Point mutants of a minibinder against an Acidobacteriota PAS fold-4 domain

The binder covered a surface built mostly from β-strands, where hydrophobic side chains lay among polar and charged ones. This surface belonged to a PAS fold-4 domain-containing protein from Acidobacteriota, and the sequence used may represent one domain of it.

Target sequence: MGISVTNKQKFFGLVELDASGRVVFCSPMGENNFSSNIAEGVRGRDFFTEVAPFENAEEFRQCINNFRVSSRQASSINFTCRYKDGPLNVRVLLARIRERSDEHLTKSILVHMRKAQ

The starting design was a 64-residue minibinder that faced the target with three strands.

Starting sequence: MRISIVLREREIDENTGRPYYGYFVRVIYRGRTYPFYTEVPASDPNADRNAKRKVRRMARRALQ

Computed backbone of the complex, before any changes:
Amino acid sequence: MGISVTNKQKFFGLVELDASGRVVFCSPMGENNFSSNIAEGVRGRDFFTEVAPFENAEEFRQCINNFRVSSRQASSINFTCRYKDGPLNVRVLLARIRERSDEHLTKSILVHMRKAQ
Amino acid sequence: MRISIVLREREIDENTGRPYYGYFVRVIYRGRTYPFYTEVPASDPNADRNAKRKVRRMARRALQ
Repeated sequence: MGISVTNKQKFFGLVELDASGRVVFCSPMGENNFSSNIAEGVRGRDFFTEVAPFENAEEFRQCINNFRVSSRQASSINFTCRYKDGPLNVRVLLARIRERSDEHLTKSILVHMRKAQ
Repeated sequence: MRISIVLREREIDENTGRPYYGYFVRVIYRGRTYPFYTEVPASDPNADRNAKRKVRRMARRALQ
């Protein structure tokens, strides 16, 4: 299967995003539902529009941006992804990866999404 | 391969009400860094060690 991110595919698992929301790395490990081949195919794509687009994706982008501009090393949130076939509740764990050369600068954000009950 | 815990975050399992740790872990292999995620019950007295062990297993499958 090629990357068919627009056909009701829902993302669960680990992704690393840069400041603009593009996929830096997608781990094929853990409990996500992507295969390793699909995970490699998403590198460089905008997560919110190309990988896991849901109707309120910009709301989710705002949540991540709010975390990015904060000073917090980690945060967890409950979020409801709105899809055409109904809402999907997710538990989201966010973590900051800092630049090695300057710990005040954020290199990327780790995002783990799991299905909530 | 070298395995380092980046962050441990305590969470509550919504179905059971039991606490667990969510781990963001980095694996360094052949000069490259790979992020992984795993979970271990917070009641586990060896949670950090077990998280690293689980990630080592995941990384061997994925990277070797």

All structures and binding effects described here were inferred by computation, and none was measured. Each mutant was made from the best design so far, called the incumbent, and compared with it.

1. R61K exchanged one positive side chain for another in the binder's helix, where the arginine had no persistent contact with the target. The mutant was predicted to perform on a par with the incumbent. The lysine found no lasting partner either, which probably explained the indifference, and R61 stayed.

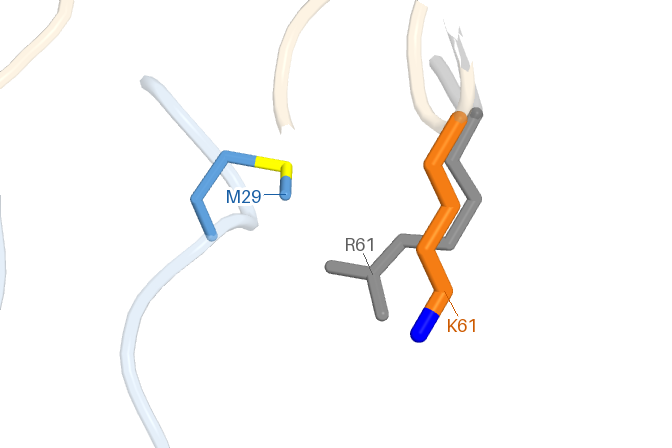
R61K near target M29, with the old side chain in gray, the new one in orange and the target residue in blue. Dashes in these pictures mark polar contacts in a single prediction; the description keeps to bonds found in a majority of the models.

2. Y37T put a small side chain on the binder's third strand, replacing a tyrosine that rested against target L93 and H112. Predicted binding dropped sharply. The mutant could not be placed on the target with confidence, so its contacts were unknown. Threonine was presumably too short to cover the surface that the aromatic ring had covered, and Y37 was retained.

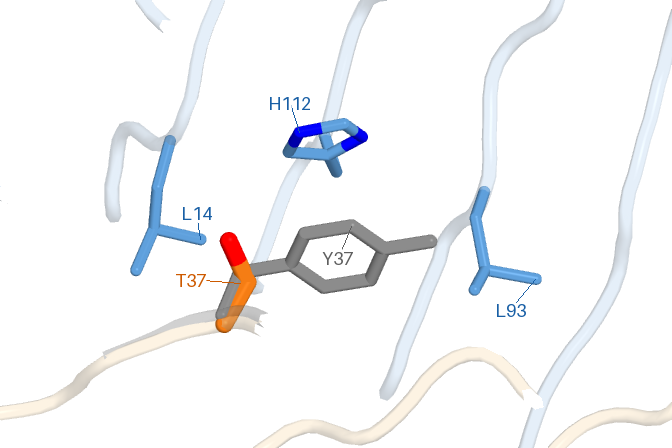
Y37T laid onto the earlier design's pose, with target L14, L93 and H112.

3. R53A removed a charged side chain from the binder's helix, one with no stable hold on the target. The modelled complex suggested no real change in binding. Alanine also stayed clear of the target, as expected of a position outside the interface, and the incumbent stood.

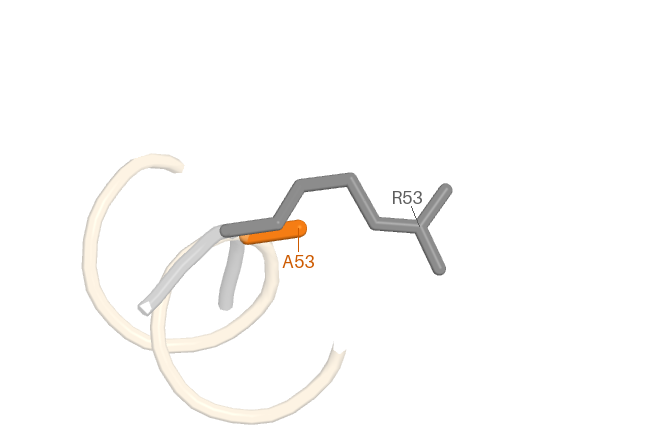
R53A, with no target residue near enough to be drawn.

4. P35G removed a proline ring on the binder's third strand that sat against target L14, F25 and L110. The computed result for binding was a loss relative to the incumbent. No reliable bound arrangement emerged. Glycine has no side chain to bury against this hydrophobic patch and also frees the backbone, and either effect could have contributed. P35 was kept.

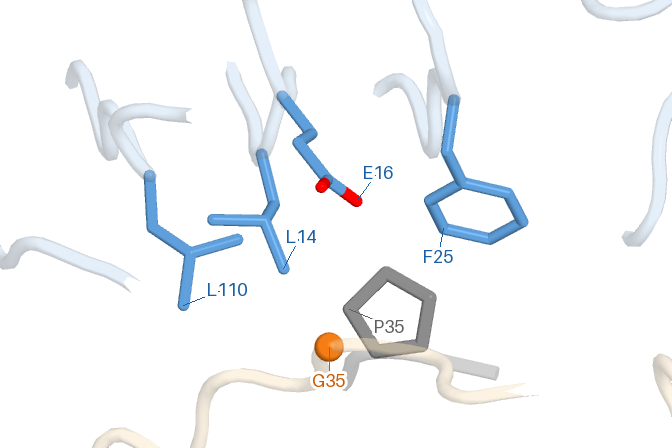
P35G with target L14, E16, F25 and L110.

5. Y34I replaced a tyrosine on the binder's third strand that had no consistent target contact. Judged against the incumbent, the mutant's predicted hold was firmer. The isoleucine nestled against target F25, N33 and F34. Binder R32 gained packing against target F34 and a hydrogen bond to its backbone, while the backbone of binder P35 hydrogen-bonded to target N33. A β-branched hydrophobic residue suits a strand, and here it seemed also to fit the two target rings. Y34I was carried forward.

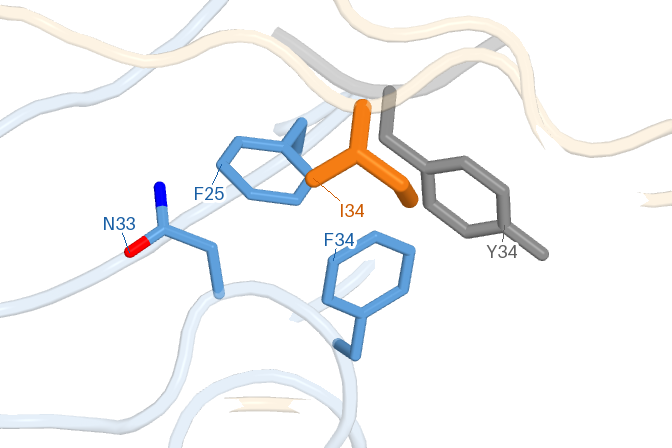
Y34I with target F25, N33 and F34.

6. Y29W enlarged an aromatic residue on the binder's second strand that leaned on target F34. In the model, the mutation likely left complex formation unaffected. Tryptophan kept no regular contact with the target, which suggested that the tyrosine's contact had been worth little. Y29 remained.

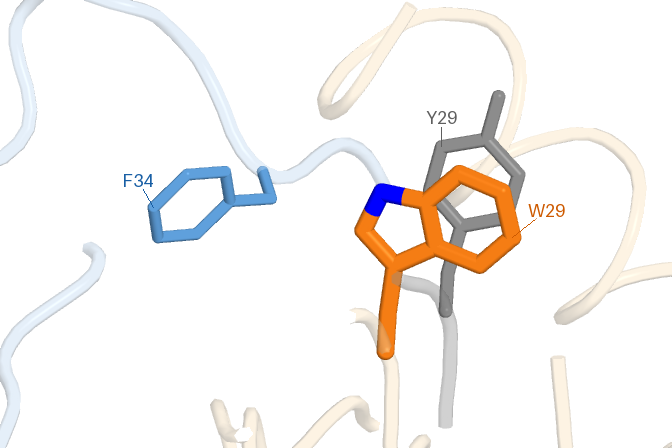
Y29W with target F34.

7. E9L replaced a glutamate on the binder's first strand that lay against target L93. The mutant was predicted to perform better than the incumbent. Leucine touched target A74 as well as L93, binder E11 gained contact with target L93, and binder Y37 reached target L14. Meanwhile binder F24 lost target V111, and binder R32 lost its interactions with target F34. A nonpolar side chain probably suited this greasy spot better than a carboxylate, which is costly to take out of water. E9L joined the incumbent.

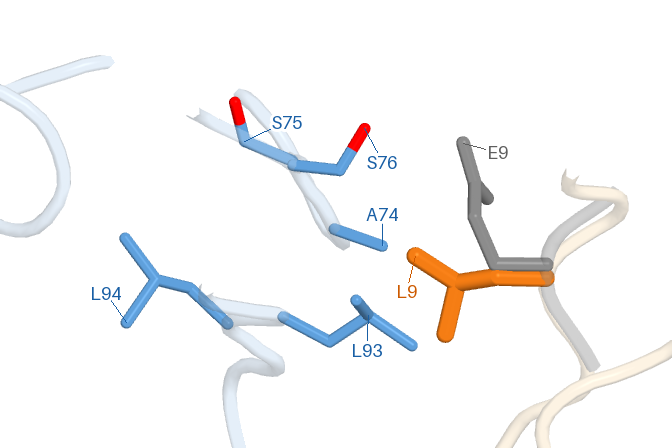
E9L with target A74, S75, S76, L93 and L94.

8. V6I lengthened a residue on the binder's first strand that only grazed target R96. Predicted binding rose. Isoleucine brushed target R96 and L110, both lightly. A little more nonpolar coverage may have helped, but such faint contacts did not fully explain the gain. V6I was adopted.

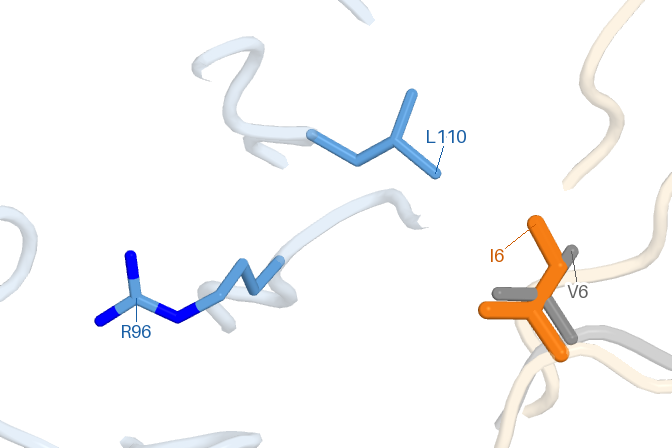
V6I with target R96 and L110.

9. I34M put a flexible, unbranched side chain in place of the binder isoleucine that now rested on target F25 and F34. The modelled complex suggested looser binding. Methionine made no lasting target contact, and binder L9 lost its contact with target S75. Since neither tyrosine nor methionine had engaged the target from here, the compact, branched shape of isoleucine appeared to matter beyond hydrophobicity alone. I34 stayed.

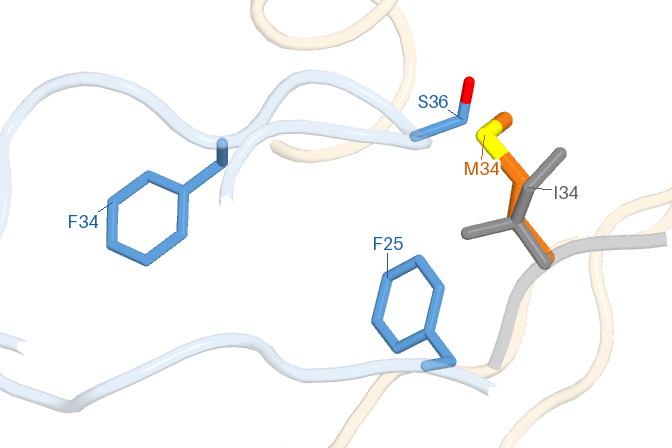
I34M with target F25, F34 and S36.

10. R26Q neutralized an arginine on the binder's second strand that had a glancing contact with target I97. The computed result for binding was parity with the incumbent. Glutamine had no regular partner, while binder E14 gained packing against target Q117 and binder L9 lost it against target L93. The position seemed peripheral, and the mutation was not taken up.

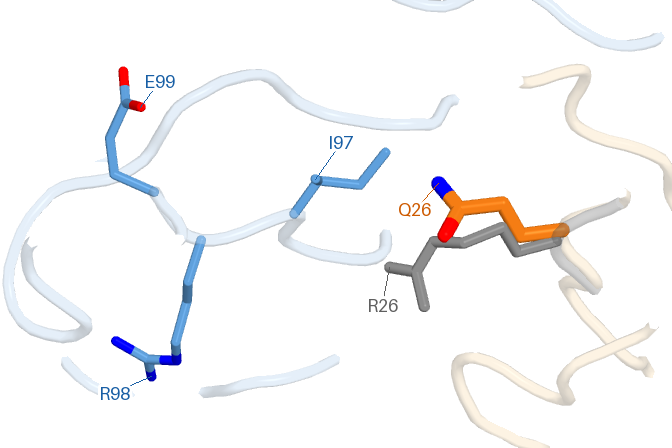
R26Q with target I97, R98 and E99.

11. E11Y replaced a glutamate on the binder's first strand that formed a salt bridge with target R91, hydrogen-bonded to target S76 and lay against target L93. The mutant's predicted hold was far looser than the incumbent's. Tyrosine rested against target R91 and L93 and hydrogen-bonded to target R114, and the polar network around it shifted. Target R91 gained a hydrogen bond to the backbone of binder I12 and a salt bridge with binder E14, and target R114 paired with binder D13. Hydrogen bonds from binder E14 to target Q117 and from binder Y20 to target R114 disappeared, as did binder L9's contact with target L93. The new interactions apparently could not make up for the original ones, and E11 was retained.

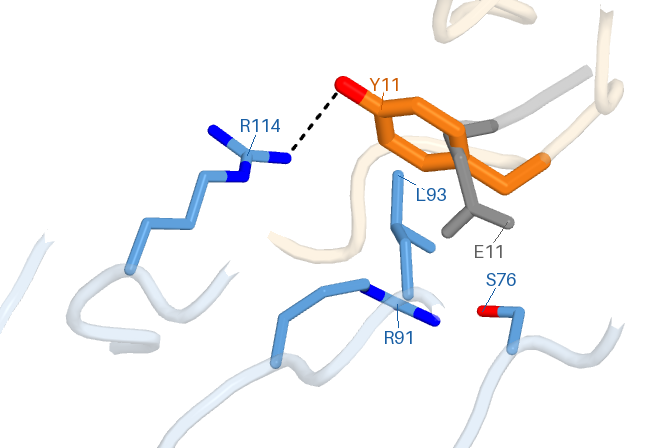
E11Y with target S76, R91, L93 and R114.

12. E11S put a small, neutral side chain in place of the same binder glutamate, the partner of target S76, R91 and L93. The mutation was predicted to disfavor complex formation strongly. Serine kept only a hydrogen bond to target R91. With both a large and a small hydroxyl-bearing residue faring badly, the likely requirement was glutamate's combination of negative charge and reach. The incumbent was unchanged.

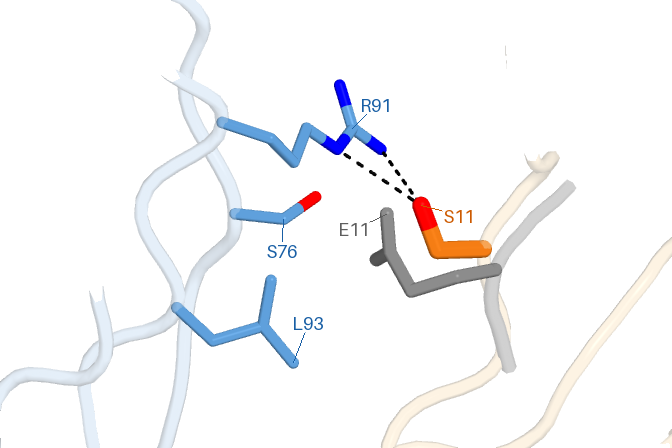
E11S with target S76, R91 and L93.

13. L7A trimmed a leucine on the binder's first strand that pressed against target Q73, A74 and A95. The mutant was predicted to outperform the incumbent. Alanine only skimmed target A74 and A95, but the backbone of binder I6 gained a hydrogen bond to target Q73. Binder E14 also settled against target Q117, and binder F24 against target L94. The smaller side chain may have let the binder's strand approach more closely, improving the fit of other residues. L7A was carried forward.

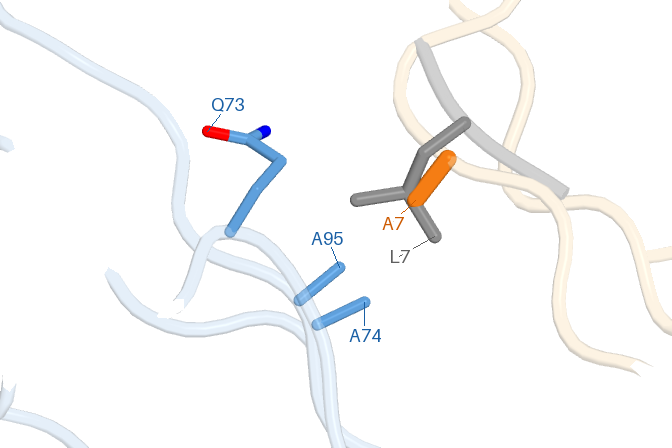
L7A with target Q73, A74 and A95.

14. F24I replaced a phenylalanine on the binder's second strand that was surrounded by target L14, L93, L94, A95, L110, V111 and H112. Predicted binding fell steeply. Isoleucine reached only target L93 and L110. Binder E11 lost target L93, and binder Y37 lost target L14 and L93, although binder R26 gained contact with target I97. The broad ring probably both filled the hydrophobic center and helped seat its neighbors. F24 was kept.

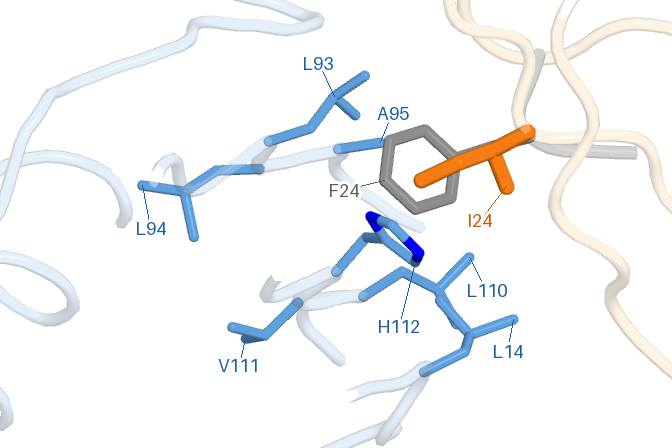
F24I with target L14, L93, L94, A95, L110, V111 and H112.

15. F36I swapped a ring on the binder's third strand, which lay against target N33, for a branched aliphatic side chain. The modelled complex suggested that binding was essentially unchanged. Isoleucine made only faint contact with target L14, so the ring's packing seemed dispensable. F36 remained in the incumbent.

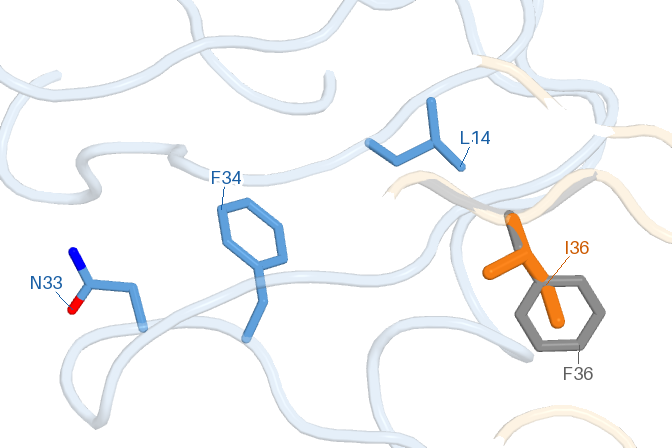
F36I with target L14, N33 and F34.

16. F36N put a polar amide in place of the same binder ring beside target N33. For binding, the computed result was parity with the incumbent. Asparagine hydrogen-bonded to target N33 and sat against target N33 and F34. Binder V27 and A59 also reached target F34, while binder P35 lost target L14. The added contacts brought no evident benefit, and the position appeared to accept aromatic, aliphatic and polar residues alike. The mutation was set aside.

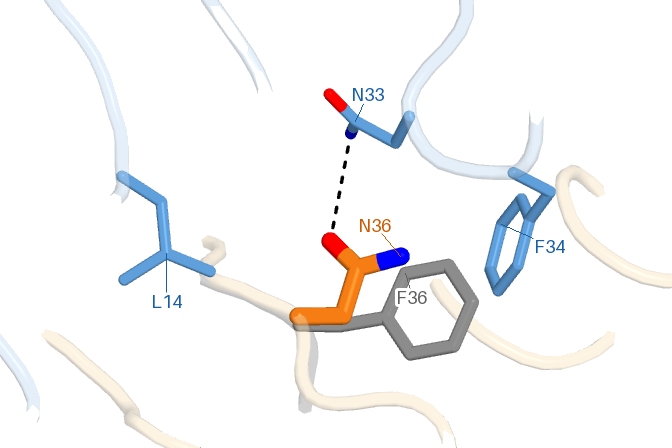
F36N with target L14, N33 and F34.

17. Y37W enlarged the binder ring that now covered target L14, L93 and H112. The predicted hold was neither firmer nor looser than the incumbent's. Tryptophan kept target L93 and H112 and added a hydrogen bond to the histidine, but it no longer reached target L14, and binder E11 lost its hydrogen bond to target S76. Set beside the threonine result, this suggested that a large aromatic face was the main requirement. Y37 stayed.

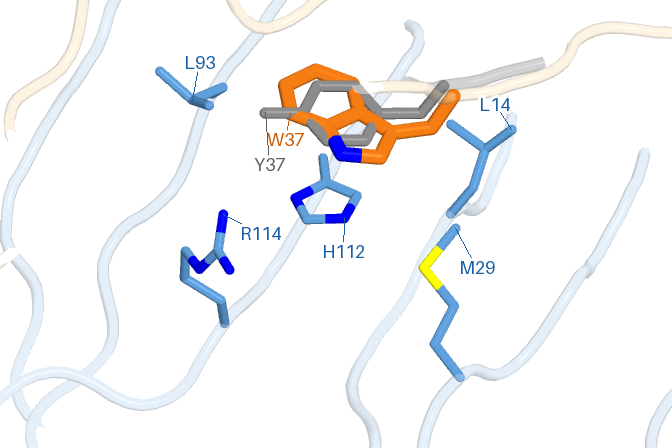
Y37W with target L14, M29, L93, H112 and R114.

18. P35Y introduced an aromatic side chain where the binder's proline met target L14, F25 and L110. By prediction, the mutation likely had little effect on complex formation. Tyrosine lay against target E16, I97 and L110, and binder I34 lost target F25. Unlike glycine, tyrosine offered alternative packing, which probably offset what was given up. P35 was retained.

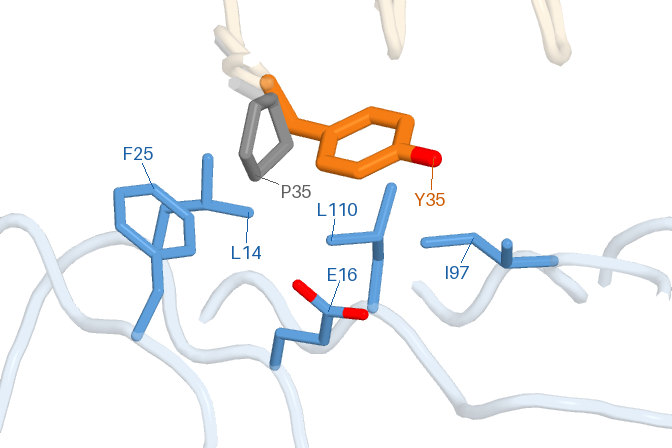
P35Y with target L14, E16, F25, I97 and L110.

19. F24S put a small polar residue in place of the binder ring seated among target L14, L93, L94, A95, L110, V111 and H112. The mutant was predicted to perform worse than the incumbent. Serine scarcely reached target A95 and L110, presumably leaving the hydrophobic center poorly covered. The contacts did not explain why this loss was milder than that with isoleucine. F24 stayed.

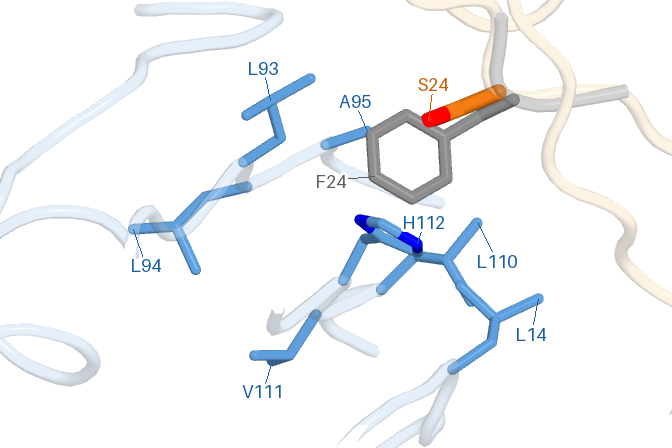
F24S with target L14, L93, L94, A95, L110, V111 and H112.

The best design overall was mutant 13, which carried V6I, L7A, E9L and Y34I. It was predicted to bind far better than the starting design, and its interface was modelled with confidence.

Final sequence: MRISIIARLREIDENTGRPYYGYFVRVIYRGRTIPFYTEVPASDPNADRNAKRKVRRMARRALQ

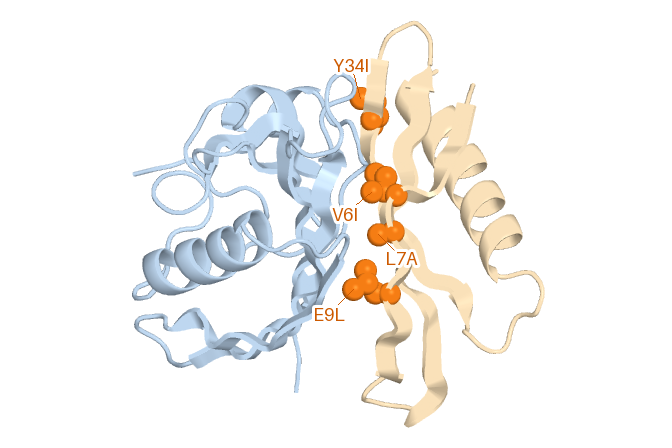
The whole final complex, with the target in pale blue, the binder in pale orange and the side chains that differ from the start as orange spheres.

The predictions favored a binder with an aromatic center. Phenylalanine at binder position 24 covered the target surface around L14, L93, A95, L110 and H112, supported by tyrosine or tryptophan at position 37. Around this center, the preferred binder residues were nonpolar and sized to their sites: leucine at 9 against target A74 and L93, isoleucine at 34 against target F25 and F34, and a small alanine at 7. Isoleucine was also preferred to valine at 6, for less clear reasons. Position 35 needed a side chain able to pack near target L110, which either proline or tyrosine supplied.

At the polar edge, the predictions favored glutamate at binder position 11, paired with target R91 and S76. Binder Y20 and E39 engaged target R114, and binder E14 engaged target Q117, but those positions were not varied. The substitutions tried at binder positions 26, 29, 36, 53 and 61 made little predicted difference. The changes to avoid, by these predictions, were removal of the ring at 24 or 37, a neutral replacement at 11, glycine at 35, methionine or tyrosine at 34, glutamate at 9 and the bulk of leucine at 7.